A surface that mixes tyrosine rings, glycine-rich loops and scattered charges poses an awkward chemical problem: a binder has to cover the nonpolar patches without stranding the polar groups between them. The site studied here, on Htaa from Micrococcaceae, was such a surface, and the binder was a helical minibinder of 73 residues. All structures and outcomes were computed, and none was measured.

Target sequence: MGFVDDDLRGATGMLWSVKGSFLDYVAAQPDSDMTQPQADFLGRPAFYFAVAPRNGGSDAPEAGSVCFSGCARFKAHDGALEATVSNPSISVGEGGTSLFIDAPGTATGRMALARLSETEKATVDGLPATIWNSVVLTMEGSDLFGGYYNPRTRLAPLAVLQEDRLKPTA

Starting binder sequence: NENAGDFKTAAALSARIFRYRLKEWMRDFRRGDPKALDKLHRLMRVIRGMPEVEEMMKADIADYEREVGERLQ

The predicted pose of the binder on its target:
């Protein structure tokens, strides 16, 4: 019997603003070069990451996870600021729920960017959704931001949009 | 309330970003990376275009100028 956490069942995509104050900061820089947010979530511009098939290779997320595709890139200050959130995945385990992203140049090619908690069920863009209201940067994740955000920094809430297939059928 | 663990101003965040890069690229420079000095010079130009940040980083800049000057001369 496969295990699929109810918070991830039927996932179609993920909405995430990363960190609103960070987006505001990057956008305000004269040489800002950032991915344009494609959506809104909780009154803020947000990036949309569509659900992706699981890869069967060595770089695939662990079982019990959902993979998404897409890239949010941030550049400013003539290259002094550069951060990329690429191909996020969410994994639910005994130790909790974590958000992973691509981390080229690391041994695994992936990093546990943040821990997710404080779930809430909602309707977002007309779909059932699970929202994690607590998204907290890990020690590994602080390297994404060049160490200028400390571990345990709170990031923006994150939503997984789900198919409306939770109702029983005959 | 997100003030805990967050920076209070854009200048404070800029200074934190630039201190991290300064440390990283100084390590590269000490190791002989041929691209490090160009990156450091560009970083200094960015900082000097931001007077509030430059003031916040006055000690860091002085240390940088001393170390680079000693190694190039």
């Amino acid at each position: 019997m496969g295990f699929v956490d109810d918070d991830l069942r039927g996932a179609t995509g993920m909405l995430w603003s990363v960190k609103g104050s960070f987006l505001d900061y990057v956008a305000a820089q004269p040489d800002s070069d950032m991915t344009q947010p494609q959506a809104d979530f909780l009154g803020r511009p947000a990036f949309y990451f569509a659900v992706a098939p699981r890869n069967g290779g060595s770089d695939a997320p662990e079982a019990g996870s959902v993979c998404f595709s897409g890239c949010a890139r941030f550049k400013a200050h003539d290259g002094a600021l550069e951060a990329t959130v690429s191909n996020p995945s969410i994994s639910v385990g005994e130790g909790g729920t974590s958000l992973f992203i691509d981390a080229p140049g690391t041994a695994t090619g992936r990093m546990a960017l943040a821990r997710l908690s404080e779930t809430e069920k909602a309707t977002v863009d007309g779909l059932p959704a699970t929202i994690w209201n607590s998204v907290v940067l890990t020690m590994e994740g602080s390297d994404l931001f060049g160490g200028y955000y400390n571990p345990r920094t709170r990031l923006a809430p994150l939503a997984v949009l789900q198919e409306d297939r939770l109702k029983p059928t005959a | 309330n997100e003030n805990a663990g967050d920076f209070k101003t854009a200048a404070a965040l800029s200074a934190r970003i630039f201190r991290y890069r300064l440390k990283e690229w100084m390590r590269d420079f000490r190791r002989g990376d041929p691209k490090a000095l160009d990156k450091l010079h560009r970083l200094m130009r960015v900082i000097r275009g931001m007077p509030e940040v430059e003031e916040m980083m006055k000690a860091d800049i002085a240390d940088y100028e001393r170390e680079v000057g000693e190694r190039l001369q």

In the starting model, the binder's first helix lay across the target's Tyr25, Ala80 and Tyr148, while its second helix met the target's His77 and Asp78. This design was the initial reference, and each candidate was made from and compared with the reference of the moment.

Candidate 1 changed Arg16 to Met and Phe18 to Leu, both in the first helix, and predicted binding dropped. Met16 still lay against the target's Tyr148 but lacked the arginine's hydrogen bond to Asn150. The smaller Leu18 kept the target's His77 and no longer reached Ala80. Elsewhere, the binder's Phe7 and Ala10 lost their tyrosine contacts, while its Glu2 gained one with the target's Ala156. Thinner packing may explain the drop, though neither change was tested alone.

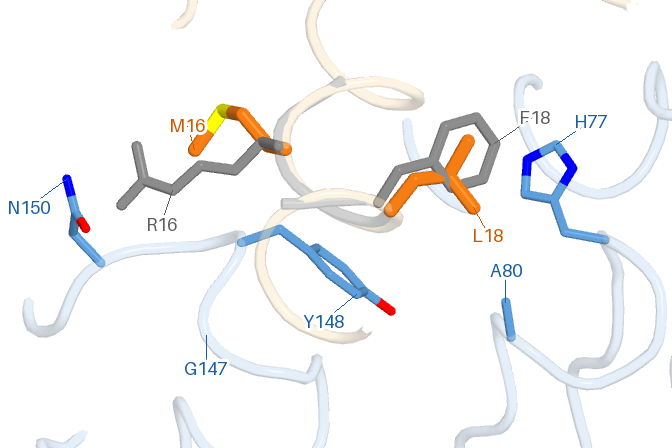
Phe18 to Leu and Arg16 to Met near the target's His77, Ala80, Tyr148 and Asn150, with old side chains gray, new ones orange and target residues blue. In every panel, a dashed line is a polar contact in that particular model; some don't hold up in repeat predictions, and the text doesn't count them.

In candidate 2, Ser14 to Trp, Ile17 to Tyr and Val46 to His strongly disfavored binding in the prediction. The model could not place the binder reliably, so only the old contacts offered clues. Ser14 had hydrogen-bonded to the target's Tyr25, Ile17 had nestled among Tyr25, Leu81 and Tyr148, and Val46, in the second helix, had rested against His77. Three larger rings may have overcrowded this face.

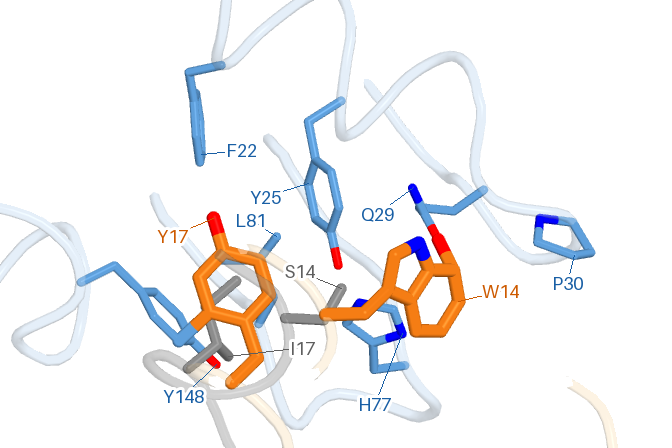
Ile17 to Tyr and Ser14 to Trp, with the target's Tyr25, His77, Leu81 and Tyr148.

Binding was computed for candidate 3, with Arg16 to Asn, Phe18 to Tyr and Leu43 to Phe, and it suffered badly. No dependable complex emerged. Asparagine offered less surface for the target's Tyr148, tyrosine added a hydroxyl where Phe18 had met His77 and Ala80, and phenylalanine enlarged a second-helix residue that had only grazed Ala80. Any of these could have contributed.

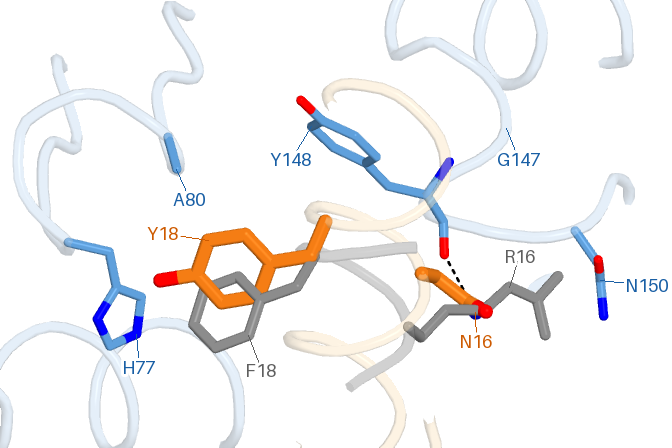
Phe18 to Tyr and Arg16 to Asn, with the target's His77, Ala80, Tyr148 and Asn150.

With Asn3 to Asp and Arg16 to Leu, in candidate 4, predicted binding rose. Asn3, in the binder's N-terminal loop, had had no steady partner, whereas Asp3 formed a salt bridge with the target's Lys19 and sat against Ser21, hydrogen-bonding to it. Leu16 kept the contact with the target's Tyr148 but gave up the bond to Asn150, and the binder's Trp25 eased away from Ala80. The new charge pair was a plausible source of the gain, although the changes were not separated. Both were carried forward in the new reference.

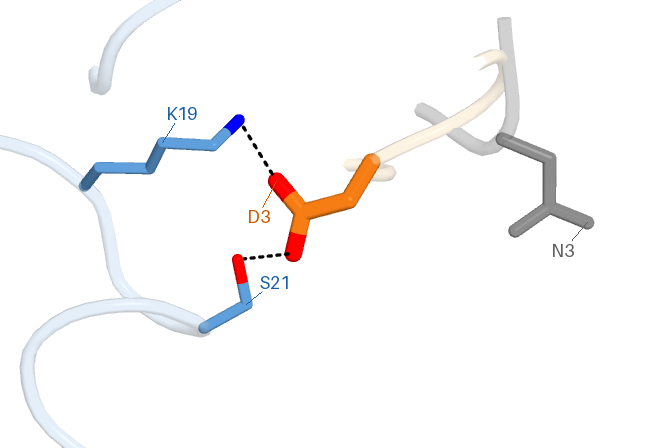
Asn3 to Asp beside the target's Lys19 and Ser21, with the old binder laid onto the new pose.

Candidate 5 combined Asp3 to Gln, Tyr20 to Leu and Val46 to Asp, which heavily disfavored modelled binding. The binder's position became uncertain. Neutral glutamine could not reproduce the salt bridge to the target's Lys19, and Asp46 put a charge where valine had touched His77, in a loop that also carried the acidic Asp78. Leu20 replaced a ring that had lain on the target's Gly146. The individual effects could not be told apart here.

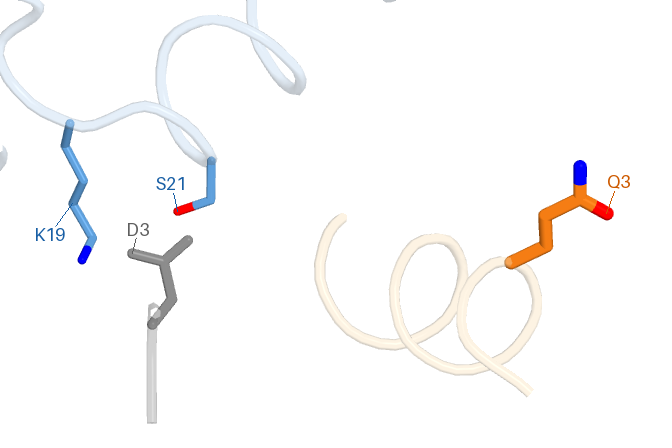
Asp3 to Gln beside the target's Lys19 and Ser21, with the candidate laid onto the reference pose.

Candidate 6 tested Asn1 to Lys alone, which hurt predicted binding. Asn1 had only brushed the target's Arg44, and Lys1 found no lasting partner. The visible loss lay two residues along, where the binder's Asp3 gave up its salt bridge to Lys19 and its hydrogen bond to Ser21. An extra positive charge near the target's basic residues may have unsettled the whole loop.

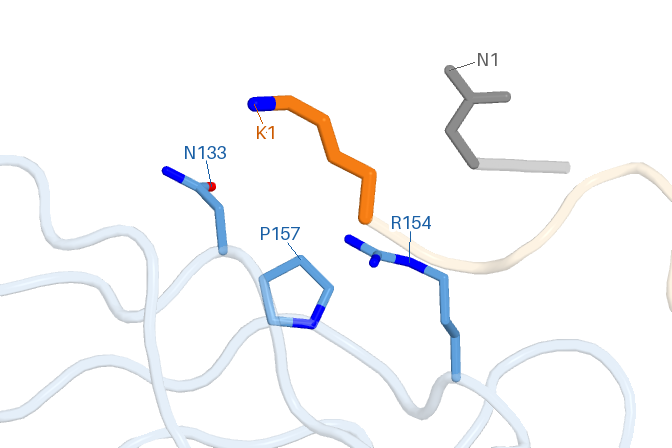
Asn1 to Lys, with the target's Asn133, Arg154 and Pro157 and the old binder laid onto the new pose.

Given Ser14 to Ile and Arg42 to Ala, the expected binding of candidate 7 fell steeply. No trustworthy pose was found. Each change removed a polar group that had had a partner: the serine hydroxyl bonded to the target's Tyr25, and the second-helix arginine paired with Asp78. Nonpolar side chains could replace neither interaction, but which mattered more was unresolved.

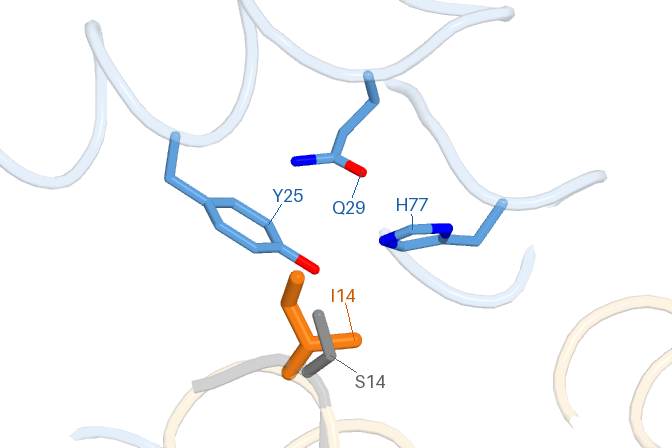
Ser14 to Ile near the target's Tyr25, Gln29 and His77, with the candidate laid onto the reference pose.

In candidate 8, Asp3 to Glu, Ala10 to Leu and Phe18 to Leu weighed heavily against binding in the model. The complex was too uncertain to read. Glutamate kept the charge but lengthened the reach, perhaps spoiling the fit to the target's Lys19 and Ser21. Leu10 added bulk where alanine had met the target's Tyr25, and Leu18 again removed the ring from His77 and Ala80.

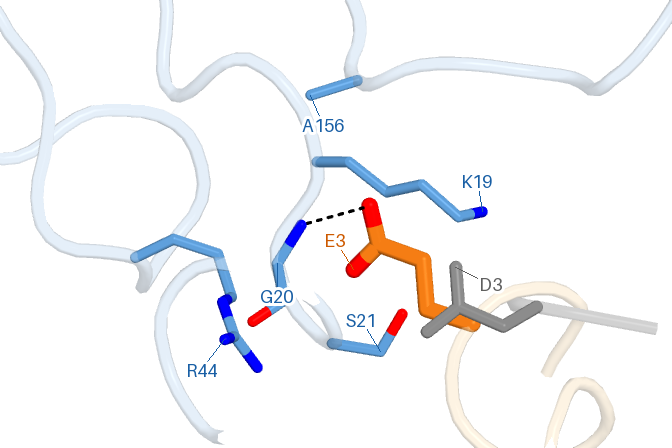
Asp3 to Glu, with the target's Lys19, Ser21 and Arg44.

Candidate 9 was evaluated with Ile17 to Leu, Tyr20 to His and Val46 to Tyr, which greatly harmed predicted binding. The binder had no well-defined placement. Leucine preserved the greasiness of Ile17 but altered its branching among the target's Tyr25, Leu81 and Tyr148. Histidine brought a more polar ring toward Gly146, and Tyr46 may have been too large beside His77.

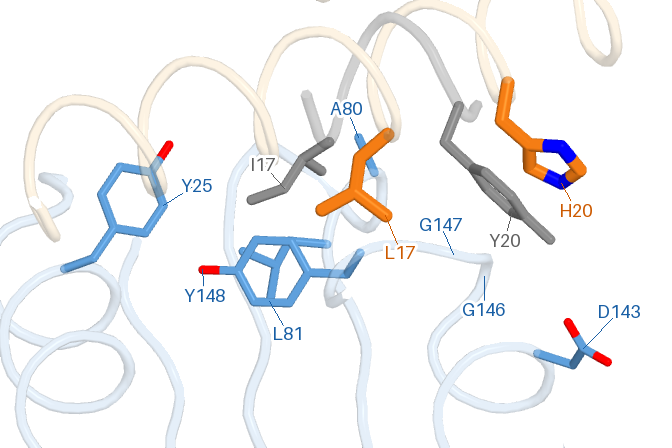
Ile17 to Leu and Tyr20 to His, with the target's Tyr25, Leu81, Gly146 and Tyr148.

Predicted binding dropped sharply for candidate 10, which carried Ile17 to Trp, Phe18 to His and Leu43 to Trp. Again the model settled on no credible arrangement. The tryptophans may have exceeded the room near the target's Leu81 and Ala80, while His18 made a hydrophobic contact with His77 and Ala80 more polar.

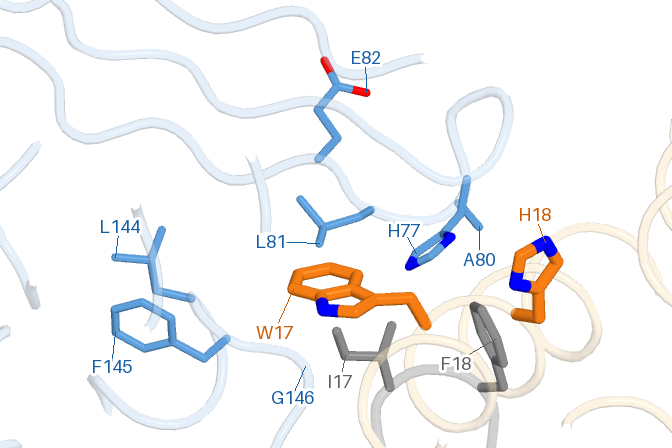
Ile17 to Trp and Phe18 to His, with the target's His77, Ala80 and Leu81.

In candidate 11, Leu16 to Met, Phe18 to Leu and Arg21 to Glu were strongly unfavorable to computed binding. The docking was unreliable. The binder's Arg21 had lain against the target's Ala80 and hydrogen-bonded to its backbone. Glutamate could not donate such a bond, and it brought negative charge toward the target's Asp78 and Glu82. Met16 and Leu18 had already appeared together in a weaker candidate, so the charge reversal could not take all the blame.

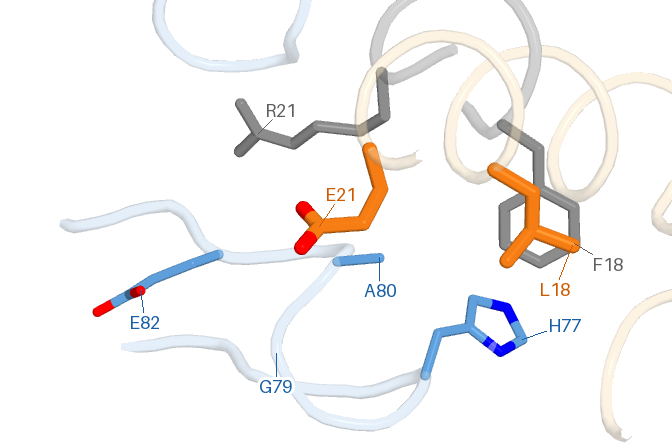
Arg21 to Glu and Phe18 to Leu, with the target's His77, Gly79, Ala80 and Glu82.

Candidate 12 made a single change in the first helix, Trp25 to Met, which severely hurt modelled binding. No convincing pose remained. The tryptophan had made only marginal contact with the target's Ala80, so the contacts did not explain a loss this large. Its ring might have helped hold the binder's own helices in place.

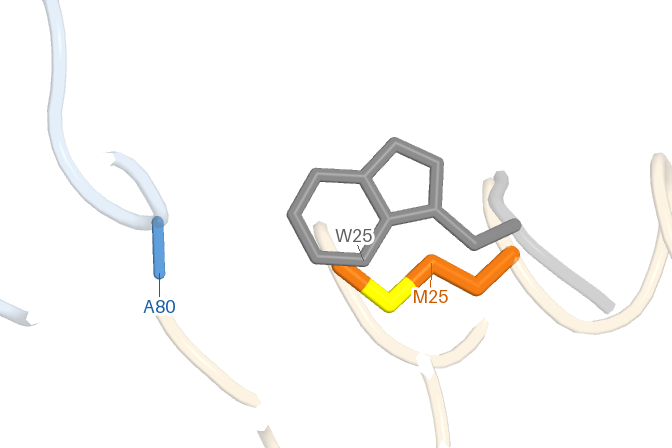
Trp25 to Met beside the target's Ala80.

With Ala10 to Ser and Ile17 to Lys, the predicted binding of candidate 13 fell far below the reference. The interface could not be modelled with confidence. Ser10 was a modest polar substitution beside the target's Tyr25, whereas Lys17 introduced a charge among Tyr25, Leu81 and Tyr148. The cost of burying that charge seemed the likelier cause, though it was not isolated.

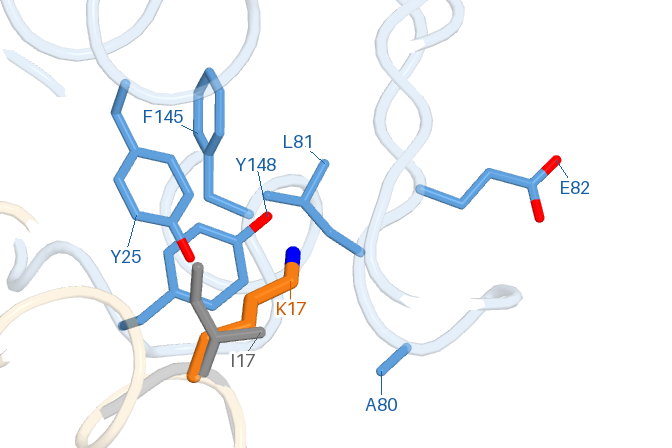
Ile17 to Lys among the target's Tyr25, Leu81 and Tyr148, with the candidate laid onto the reference pose.

In candidate 14, Tyr20 to Leu on its own favored binding in the prediction. The tyrosine had rested on the target's Gly146, while the leucine settled against Gly147 and Tyr148, and the binder's Trp25 regained its contact with Ala80. A compact aliphatic side chain apparently fitted this loop better. The result also suggested that the trouble in candidate 5 had come from the accompanying changes. Leu20 was kept, and this became the reference.

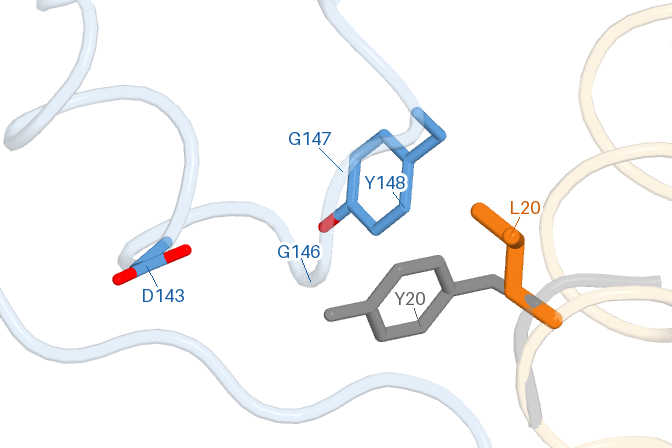
Tyr20 to Leu, with the target's Gly146, Gly147 and Tyr148.

Candidate 15 was assessed with Ala10 to Asp, Leu13 to Phe and Lys58 to Ala, which helped predicted binding. Leu13 had touched the target's Tyr25 and Tyr148, and Phe13 kept both while extending to Tyr149, as might suit a broad ring among aromatic neighbors. Asp10 lay against Tyr25 as alanine had, and position 58, in the third helix, made no steady target contact before or after. The contacts pointed toward Phe13, but no candidate isolated it. All three changes were retained.

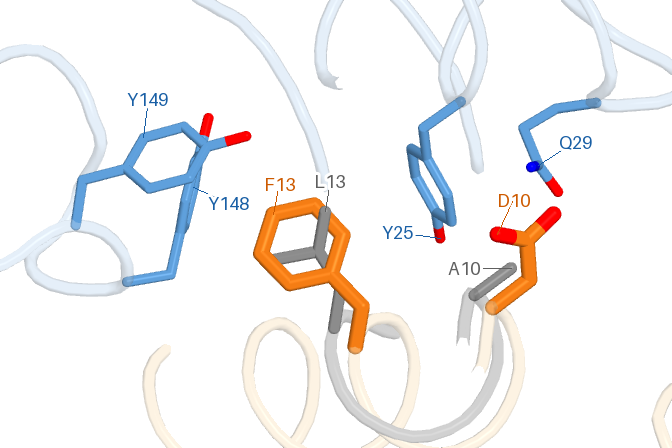
Leu13 to Phe and Ala10 to Asp, with the target's Tyr25, Gln29, Tyr148 and Tyr149.

Candidate 15 was the best design overall, with a confidently modelled interface and far better predicted binding than the start. It had accumulated Asp3, Asp10, Phe13, Leu16, Leu20 and Ala58.

Final binder sequence: NEDAGDFKTDAAFSALIFRLRLKEWMRDFRRGDPKALDKLHRLMRVIRGMPEVEEMMAADIADYEREVGERLQ

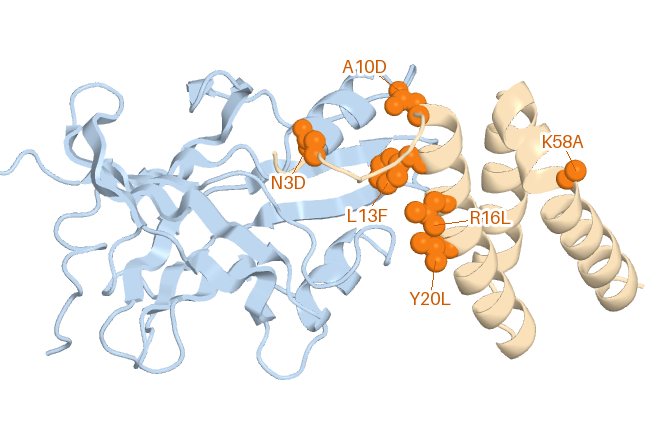
The whole final complex, with the target pale blue, the binder pale orange and side chains that differ from the start as orange spheres.

Taken together, the predictions favored a hydrophobic first helix bordered by specific polar contacts. The binder's Phe13, Leu16, Ile17 and Leu20 covered the target's tyrosines, with Tyr148 common to all of them, while Phe18, Trp25, Val46 and Met50 met the loop bearing His77 and Ala80. Around this core, the favored design kept a small hydroxyl at position 14 for the target's Tyr25, arginine at 21 for the Ala80 backbone and arginine at 42 for Asp78. Its N-terminal loop was acidic, with Asp3 finally pairing with the target's Arg44, Asp6 with Lys19, and both bonding to Ser21.

The clearest things to avoid, according to the predictions, were lysine at position 1 and methionine in place of Trp25. Every candidate that replaced Ser14, Ile17, Phe18 or Val46 also fared worse, as did those that replaced Asp3, Arg21, Arg42 or Leu43, though always alongside other changes, which left the case for preserving each one suggestive rather than settled.